The target was human cytochrome b-c1 complex subunit 7: AGKQAVSASGKWLDGIRKWYYNAAGFNKLGLMRDDTIYEDEDVKEAIRRLPENLYNDRMFRIKRALDLNLKHQILPKEQWTKYEEENFYLEPYLKEVIRERKEREEWAKK

The starting binder was an antibody Fv: VH: EVQLVQSGAEVKKPGASVKVSCKASGYTGTFQILHWVRQAPGQGLEWIGGIVMNDESTKYRQKFQGRVTMTADTSTSTVYMELSSLRSEDTAVYYCARDDMRIIGPFIKNDLSVWGQGTLVTVSS VL: DVQVTQSPSSLSASVGDRVTITCRSSQSLSSENSYNKLSWYLHKPGKAPQLLIYETSNRFSGVPDRFSGSGSGTDFTLTISSLQPEDFATYYCMQGPNGQRTFGQGTKVEIK

The predicted pose of the binder on its target:
Amino acid sequence: AGKQAVSASGKWLDGIRKWYYNAAGFNKLGLMRDDTIYEDEDVKEAIRRLPENLYNDRMFRIKRALDLNLKHQILPKEQWTKYEEENFYLEPYLKEVIRERKEREEWAKK
Amino acid sequence: EVQLVQSGAEVKKPGASVKVSCKASGYTGTFQILHWVRQAPGQGLEWIGGIVMNDESTKYRQKFQGRVTMTADTSTSTVYMELSSLRSEDTAVYYCARDDMRIIGPFIKNDLSVWGQGTLVTVSS
Amino acid sequence: DVQVTQSPSSLSASVGDRVTITCRSSQSLSSENSYNKLSWYLHKPGKAPQLLIYETSNRFSGVPDRFSGSGSGTDFTLTISSLQPEDFATYYCMQGPNGQRTFGQGTKVEIK
């Protein structure tokens, strides 16, 4: 299988992201990375735009994590969220929200 | 920057109930867990129970089961602990404390890192 | 019903001394579903408790590096490598097997 050449900085950043993912501990509670993003106004709007199933899945994961924490428990290891299986469900919506905001700001300058 | 501010001191007679409040300020989400811990004079710290603010799920220490009720009002970010059938040995300073799991933002999971100032409850004849 | 016993109940020490406090649990939980976790708190009269160590060995933000925690199973230790005047306080461990948070009875550290 061929690997596409990537920049050294791109490979280095992906390694840091994977390390953080495994070191942070949210995966043991079944959380995804995108569950944890700081909710500035763009992120809040992106969450609002989620399809109902993605929104409900996000809410379930957060509620489960809180329940596990109250009980001093973690998920069985086979249920831990894995970096390779992360789907980054919020990114398409967040990218669109940001693009739309920047277009509005450009129009406001005129 | 979360702060927990508790209601003021209470004096009660045996057999009465007391309801202590704990308001979280500086909190921007609805997902948090708050605990209640007390210290009677000359005694150590004693955990009473905890509550998930969002859905009011609770876990109580067995010795308080049946006498304690914890509730939450997410619109005011306030948790309440009511202790009934008070006895003189319930005289204590009652603290609320946040179970510091930050889901939003850089994920962290600490233990009880944010504490209220304490509420003295005195039970006397 | 988990019991958590701290040792010693009190001690006197001089500034600069190394102080060790132990915390022993009556049970060890051996389960993939459980955190192997214990936390340490500092409590001064008239003030709220303060978190020092979480998850056995992690210092909470702003806690000086003279504080360290270690241990596993049923035996845990808080060490103060060089006692300072501001370290006069009562220290508590807390463990939470089965979701029942249990504090040790406390260790009062008195500065000579």

The site centered on a target helix bearing Ile62, Lys63, Leu66, Asn69 and Leu70, and on the following loop, from His72 to Pro76. The binder's heavy chain (HC) covered the helix and reached a patch around target Phe26, while its light chain (LC) met the loop. Binder residues are marked HC or LC, unmarked residues belong to the target, and numbering is sequential along each chain. All structures and binding effects described here were computed, not measured in experiments.

## Candidate 1: HC position 35

HC p.His35Asp, in CDR-H1, came out far behind the starting design in the prediction. The histidine had only grazed Leu70, yet with aspartate the binder could not be reliably placed. The new charge may have disturbed packing within the antibody. The starting design remained the incumbent.

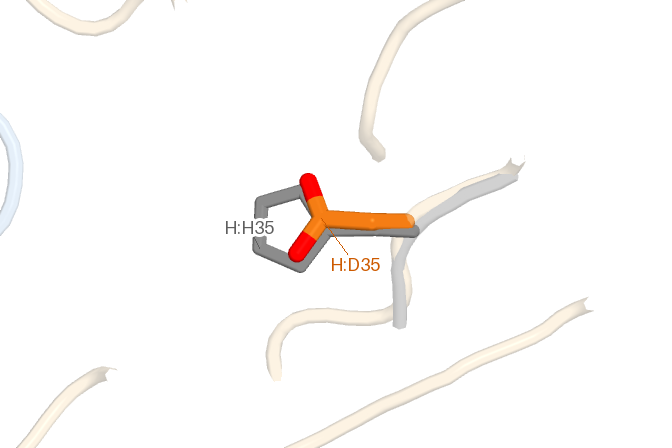
HC p.His35Asp, with the old binder overlaid on the new pose, the old side chain gray and the new orange; target residues, blue in close-ups, are too distant to appear. Here and below, any dashes link polar atoms that lie close in one sampled model; the text goes by what most predictions agree on, which may be fewer bonds.

## Candidate 2: HC positions 54 and 103, LC position 35

Together, HC p.Asn54Ile, HC p.Ile103Phe and LC p.Tyr35Val outperformed the incumbent in silico and were carried forward. In CDR-H2, HC Ile54 packed against Lys63 and Leu66, where asparagine had made no stable contact. Leucine and the hydrocarbon stem of lysine plausibly suited a nonpolar neighbor. In CDR-H3, HC Phe103 lost the isoleucine's contact with Thr36. In CDR-L1, LC Val35 stayed against Ile74 but traded packing with His72 and Gln73 for a backbone hydrogen bond to His72. No single mutation could be credited.

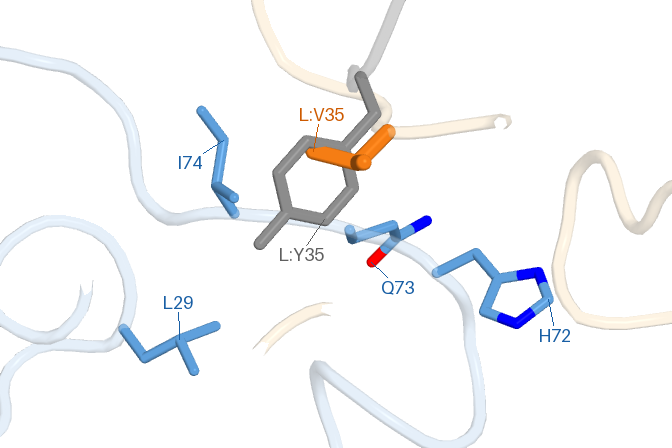
LC p.Tyr35Val beside target Leu29, His72, Gln73 and Ile74.

## Candidate 3: LC position 101

LC p.Arg101Tyr, in CDR-L3, left computed binding about level and was not kept. Tyrosine preserved the arginine's packing and hydrogen bond with His72 but lost its bond to the Leu70 backbone. New contacts from HC Phe103 to Ala24, Gly25 and Phe26 may have compensated.

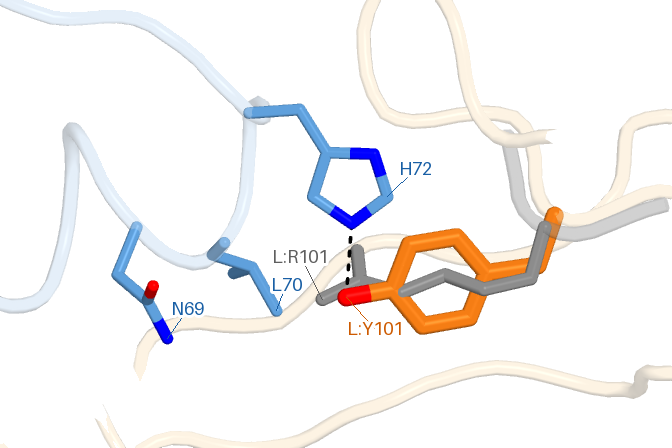
LC p.Arg101Tyr with target Asn69, Leu70 and His72.

## Candidate 4: HC positions 28, 106 and 109

Combining HC p.Thr28Ser, HC p.Pro106Ser and HC p.Lys109Asn was computed to be roughly neutral, so the incumbent stood. In CDR-H1, HC Ser28 retained both a hydroxyl and the hydrogen bond to Lys44. In CDR-H3, HC Ser106 merely brushed Ala24, against which proline had packed, and HC Asn109 touched Asn69 as lightly as lysine had. Elsewhere, gains such as a bond from HC Asn110 to Asn69 accompanied the loss of one from LC Gly99 to Lys71.

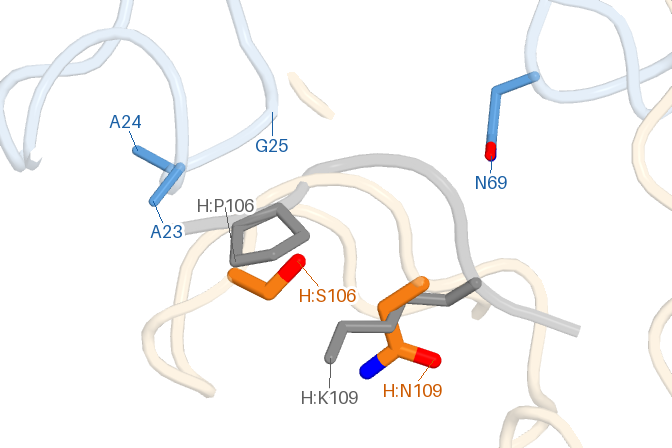
HC p.Pro106Ser and HC p.Lys109Asn near target Ala23, Ala24, Gly25 and Asn69.

## Candidate 5: LC position 37

With LC p.Lys37Tyr, in CDR-L1, computed binding went up, and this candidate became the incumbent. The lysine had no persistent contact in the preceding incumbent, whereas tyrosine packed against His72. A flat aromatic ring probably offered the imidazole a better surface than a flexible, charged chain did.

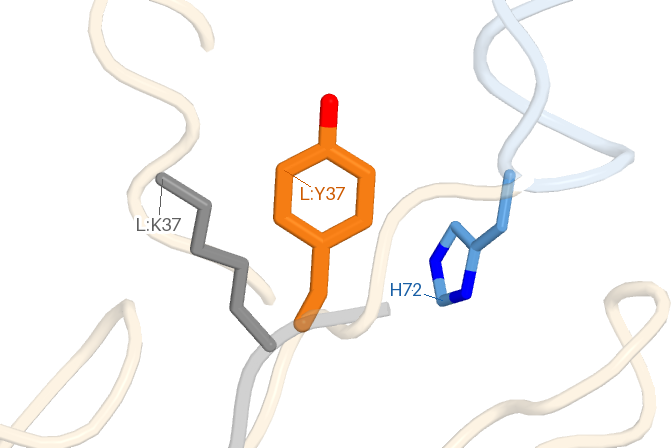
LC p.Lys37Tyr next to target His72.

## Candidate 6: LC position 34

LC p.Ser34Tyr, also in CDR-L1, underperformed in silico and was dropped. Serine had skimmed His72 and Gln73, and tyrosine settled against Gln73. Although new backbone bonds appeared elsewhere, HC Phe31 left Leu66, and hydrogen bonds from HC Tyr27 to Glu39 and LC Gly99 to Lys71 disappeared. The added bulk may have shifted the wider interface.

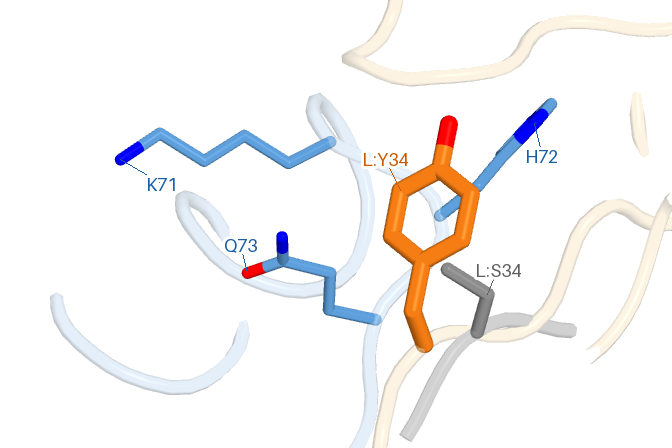
LC p.Ser34Tyr beside target Lys71, His72 and Gln73.

## Candidate 7: LC position 35

The CDR-L1 mutation LC p.Val35Ile was expected to hurt slightly, and valine stayed. Both residues packed against Ile74 and made the backbone bond to His72. However, LC Tyr37 lost His72 and HC Phe107 lost Phe26 and Leu29, while other CDR-H3 residues gained contacts. One extra carbon may have been enough to nudge the fit.

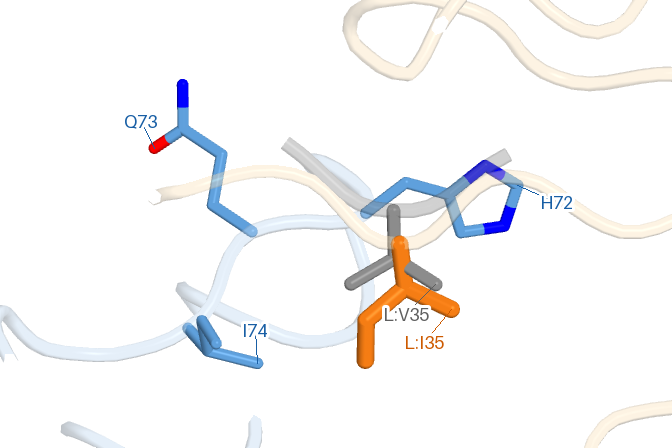
LC p.Val35Ile with target His72, Gln73 and Ile74.

## Candidate 8: HC position 110

HC p.Asn110Val, in CDR-H3, came out ahead in the prediction and was adopted. Neither residue consistently touched the target, and the only gain was HC Pro106 packing against Ala24. The contacts did not readily explain the result, although a beta-branched, nonpolar residue might have steadied the loop.

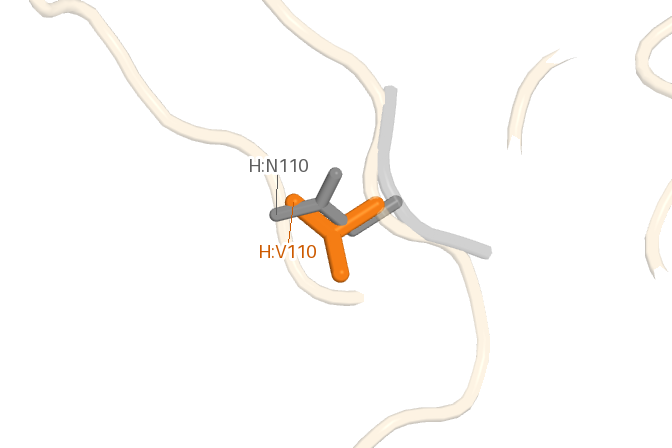
HC p.Asn110Val, with no target residue near enough to draw.

## Candidate 9: LC position 101

Tried again on the updated incumbent, LC p.Arg101Tyr was computed to be unfavorable and was discarded. Here arginine bonded to the backbones of both Asn69 and Leu70. Tyrosine kept the Leu70 and His72 contacts but missed Asn69. HC Asp99 also lost Asn69, although HC Lys109 gained contacts there and HC Asp111 bonded to His72. Arginine's several hydrogen bond donors probably served the carbonyls at the helix end better than one hydroxyl could. Since the same mutation had been neutral earlier, its cost appeared to depend on the surrounding sequence.

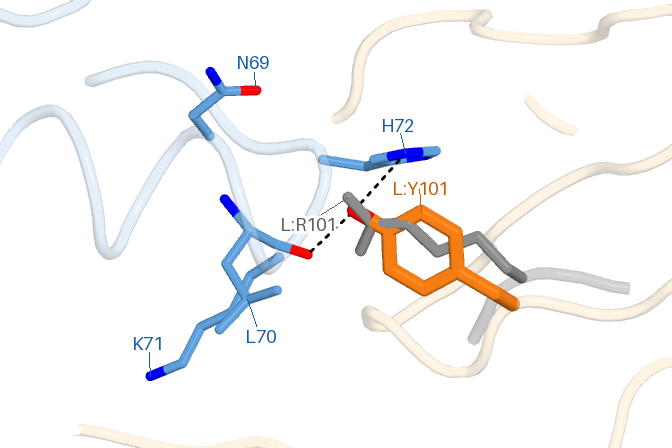
LC p.Arg101Tyr among target Asn69, Leu70, Lys71 and His72.

## Candidate 10: LC position 101

LC p.Arg101Ser sent computed binding sharply down, and arginine was retained. Where arginine had engaged Asn69, Leu70 and His72, serine yielded no dependable model of the complex. It was presumably too short to span a gap that arginine, and partly tyrosine, could fill.

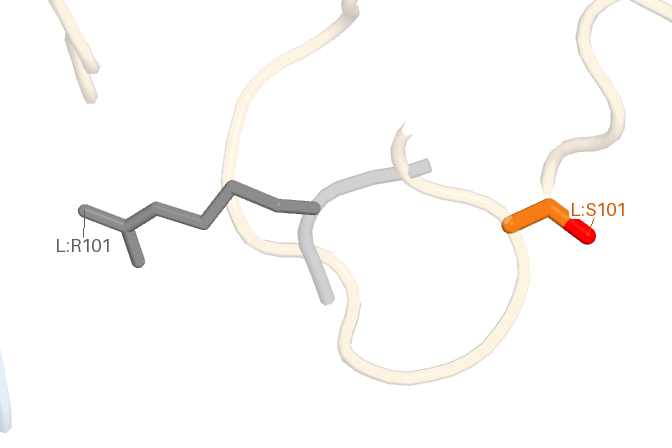
LC p.Arg101Ser, with the old binder overlaid on the new pose and no target residue within drawing range.

## Candidate 11: HC position 101

HC p.Met101Phe, in CDR-H3, roughly tied with the incumbent in silico and was not adopted. Phenylalanine kept methionine's packing against Asn69 and also reached Leu66, but HC Asp99 lost its bond to Asn69 and HC Pro106 left Ala24. The position seemed to accommodate either large nonpolar side chain.

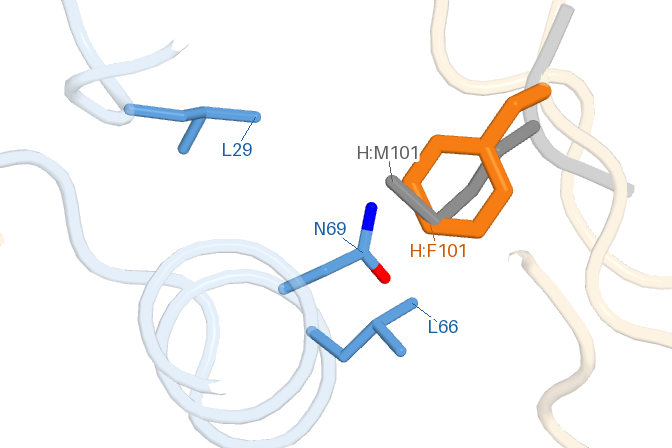
HC p.Met101Phe near target Leu29, Leu66 and Asn69.

## Candidate 12: HC position 28

After HC p.Thr28Gln, in CDR-H1, predicted binding was essentially unchanged, so threonine stayed. Glutamine gave up the hydrogen bond to Lys44 without finding another partner. HC Thr30 also lost a backbone bond to Glu39, and HC Phe31 its contact with Asp35. These interactions apparently contributed little, as is common for polar groups that water can satisfy.

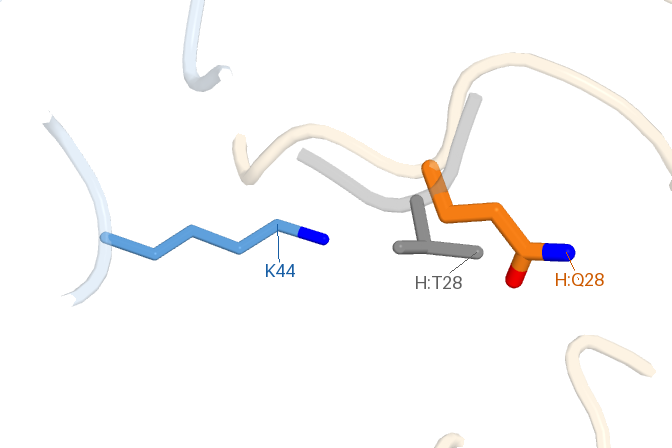
HC p.Thr28Gln with target Lys44.

## Candidate 13: HC position 27

The neighboring mutation HC p.Tyr27Asp was expected neither to help nor to hurt, and it was set aside. Tyrosine had lain against Tyr38 and Glu39 and bonded to the Glu39 backbone. Aspartate instead packed and hydrogen bonded with Tyr38. That such different side chains fared alike suggested a tolerant edge of the site.

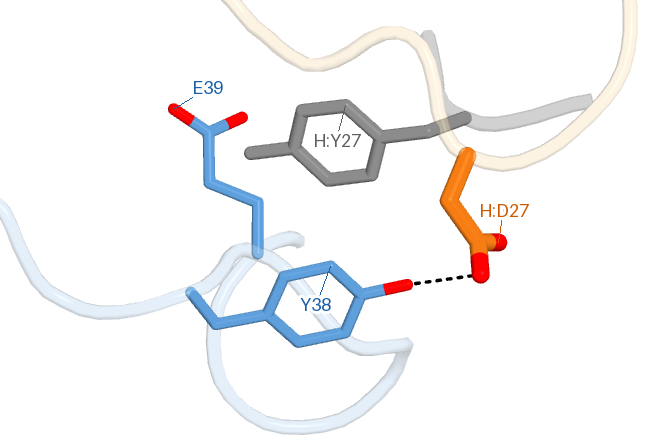
HC p.Tyr27Asp beside target Tyr38 and Glu39.

## Candidate 14: HC positions 33 and 54, LC position 37

The combination of HC p.Ile33Ser, HC p.Ile54Met and LC p.Tyr37Gln underperformed by a wide margin in silico, and none was kept. In CDR-H1, HC Ile33 had rested on Leu66, Asn69 and Leu70, whereas serine made no lasting contact. HC Met54 added Met59 and Ile62 to the isoleucine's partners, and LC Gln37 replaced ring packing against His72 with a hydrogen bond. Elsewhere, HC Phe31 left Leu66 and HC Phe103 left Phe26. Lost nonpolar packing was a plausible cause, but the three effects could not be separated.

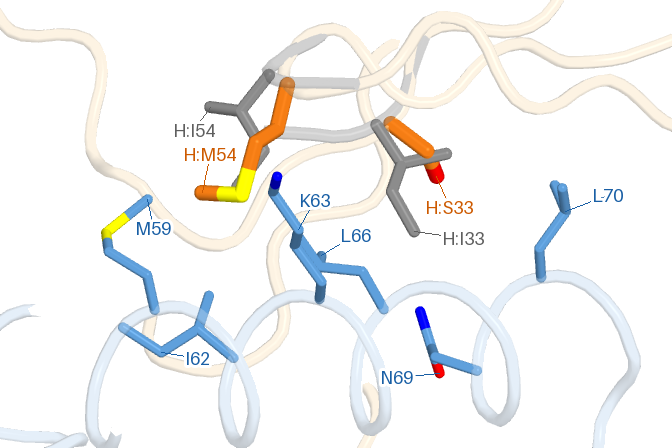
HC p.Ile54Met and HC p.Ile33Ser along target Met59, Ile62, Lys63, Leu66, Asn69 and Leu70.

## Candidate 15: HC position 105

HC p.Gly105Val, in CDR-H3, came out behind in the prediction and was dropped. Glycine had lightly touched Tyr20, Ala24 and Phe26, while valine packed against Tyr20, Ala23 and Ala24. Meanwhile, HC Pro106 left Ala24, and bonds from HC Asp99 to Asn69 and LC Gly99 to Lys71 were lost. The loop may have needed glycine's small size or backbone freedom.

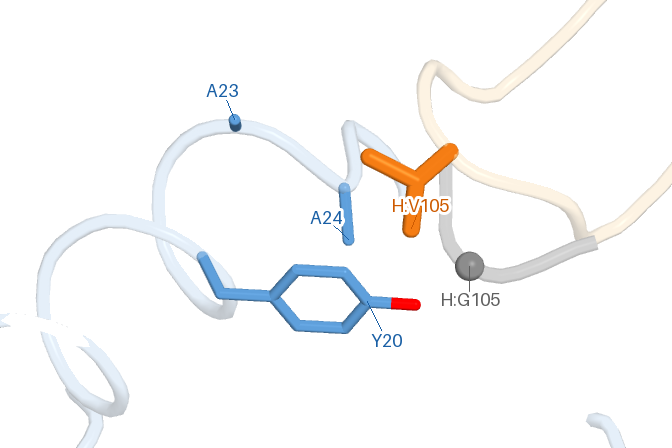
HC p.Gly105Val near target Tyr20, Ala23 and Ala24, with the old binder overlaid on the new pose.

## Candidate 16: HC position 106, LC positions 36 and 101

With HC p.Pro106Gly, LC p.Asn36Ser and LC p.Arg101Tyr together, computed binding went down, leaving the incumbent in place. HC Gly106 exchanged proline's packing against Ala24 for a backbone bond to Tyr20. LC position 36 had no regular target partner before or after. LC Tyr101 held His72 and the Leu70 backbone but lost the Asn69 bond and Leu70 packing. This resembled candidate 9, although the other mutations could also have contributed.

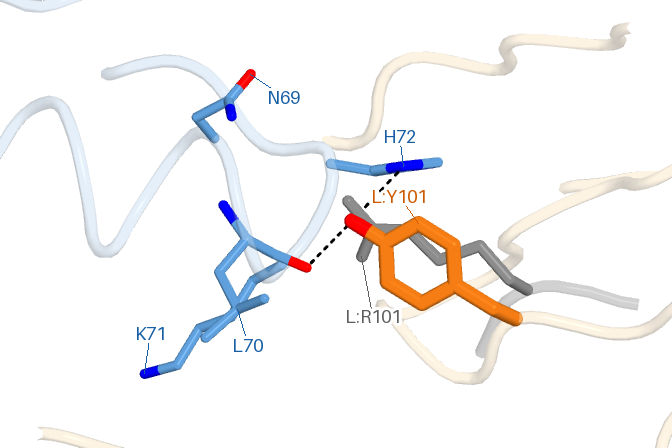
LC p.Arg101Tyr alongside target Asn69, Leu70, Lys71 and His72.

## The resulting design

The best design was candidate 8, which came out far ahead of the start in the prediction and had a confidently modelled interface. It carried HC p.Asn54Ile, HC p.Ile103Phe, HC p.Asn110Val, LC p.Tyr35Val and LC p.Lys37Tyr.

Its sequence was: VH: EVQLVQSGAEVKKPGASVKVSCKASGYTGTFQILHWVRQAPGQGLEWIGGIVMIDESTKYRQKFQGRVTMTADTSTSTVYMELSSLRSEDTAVYYCARDDMRFIGPFIKVDLSVWGQGTLVTVSS VL: DVQVTQSPSSLSASVGDRVTITCRSSQSLSSENSVNYLSWYLHKPGKAPQLLIYETSNRFSGVPDRFSGSGSGTDFTLTISSLQPEDFATYYCMQGPNGQRTFGQGTKVEIK

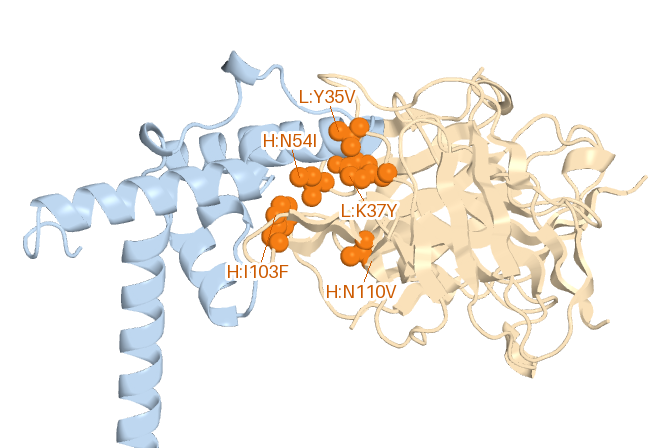
The whole final complex, with the target pale blue, the binder pale orange and side chains that differ from the start as orange spheres.

The predictions favored nonpolar cover for the target helix around Leu66, supplied by HC Phe31, HC Ile33, HC Val52 and HC Ile54, with HC Asp99 and HC Lys109 as polar partners for Asn69. In the final model, the rings of HC Phe103 and HC Phe107 covered the Phe26 patch. Around His72, the predictions favored an aromatic ring at LC 37, a compact valine at LC 35 and, most clearly, arginine at LC 101 to reach the Asn69 and Leu70 backbones. They also preferred histidine at HC 35, glycine at HC 105 and valine at HC 110, despite little direct contact. HC 27, HC 28 and HC 101 tolerated the changes tried.

The predictions argued against a short side chain at LC 101, aspartate at HC 35, and making HC 33 and LC 37 smaller and more polar together. They also disfavored extra bulk at LC 34 or HC 105, where new local packing came with lost contacts elsewhere.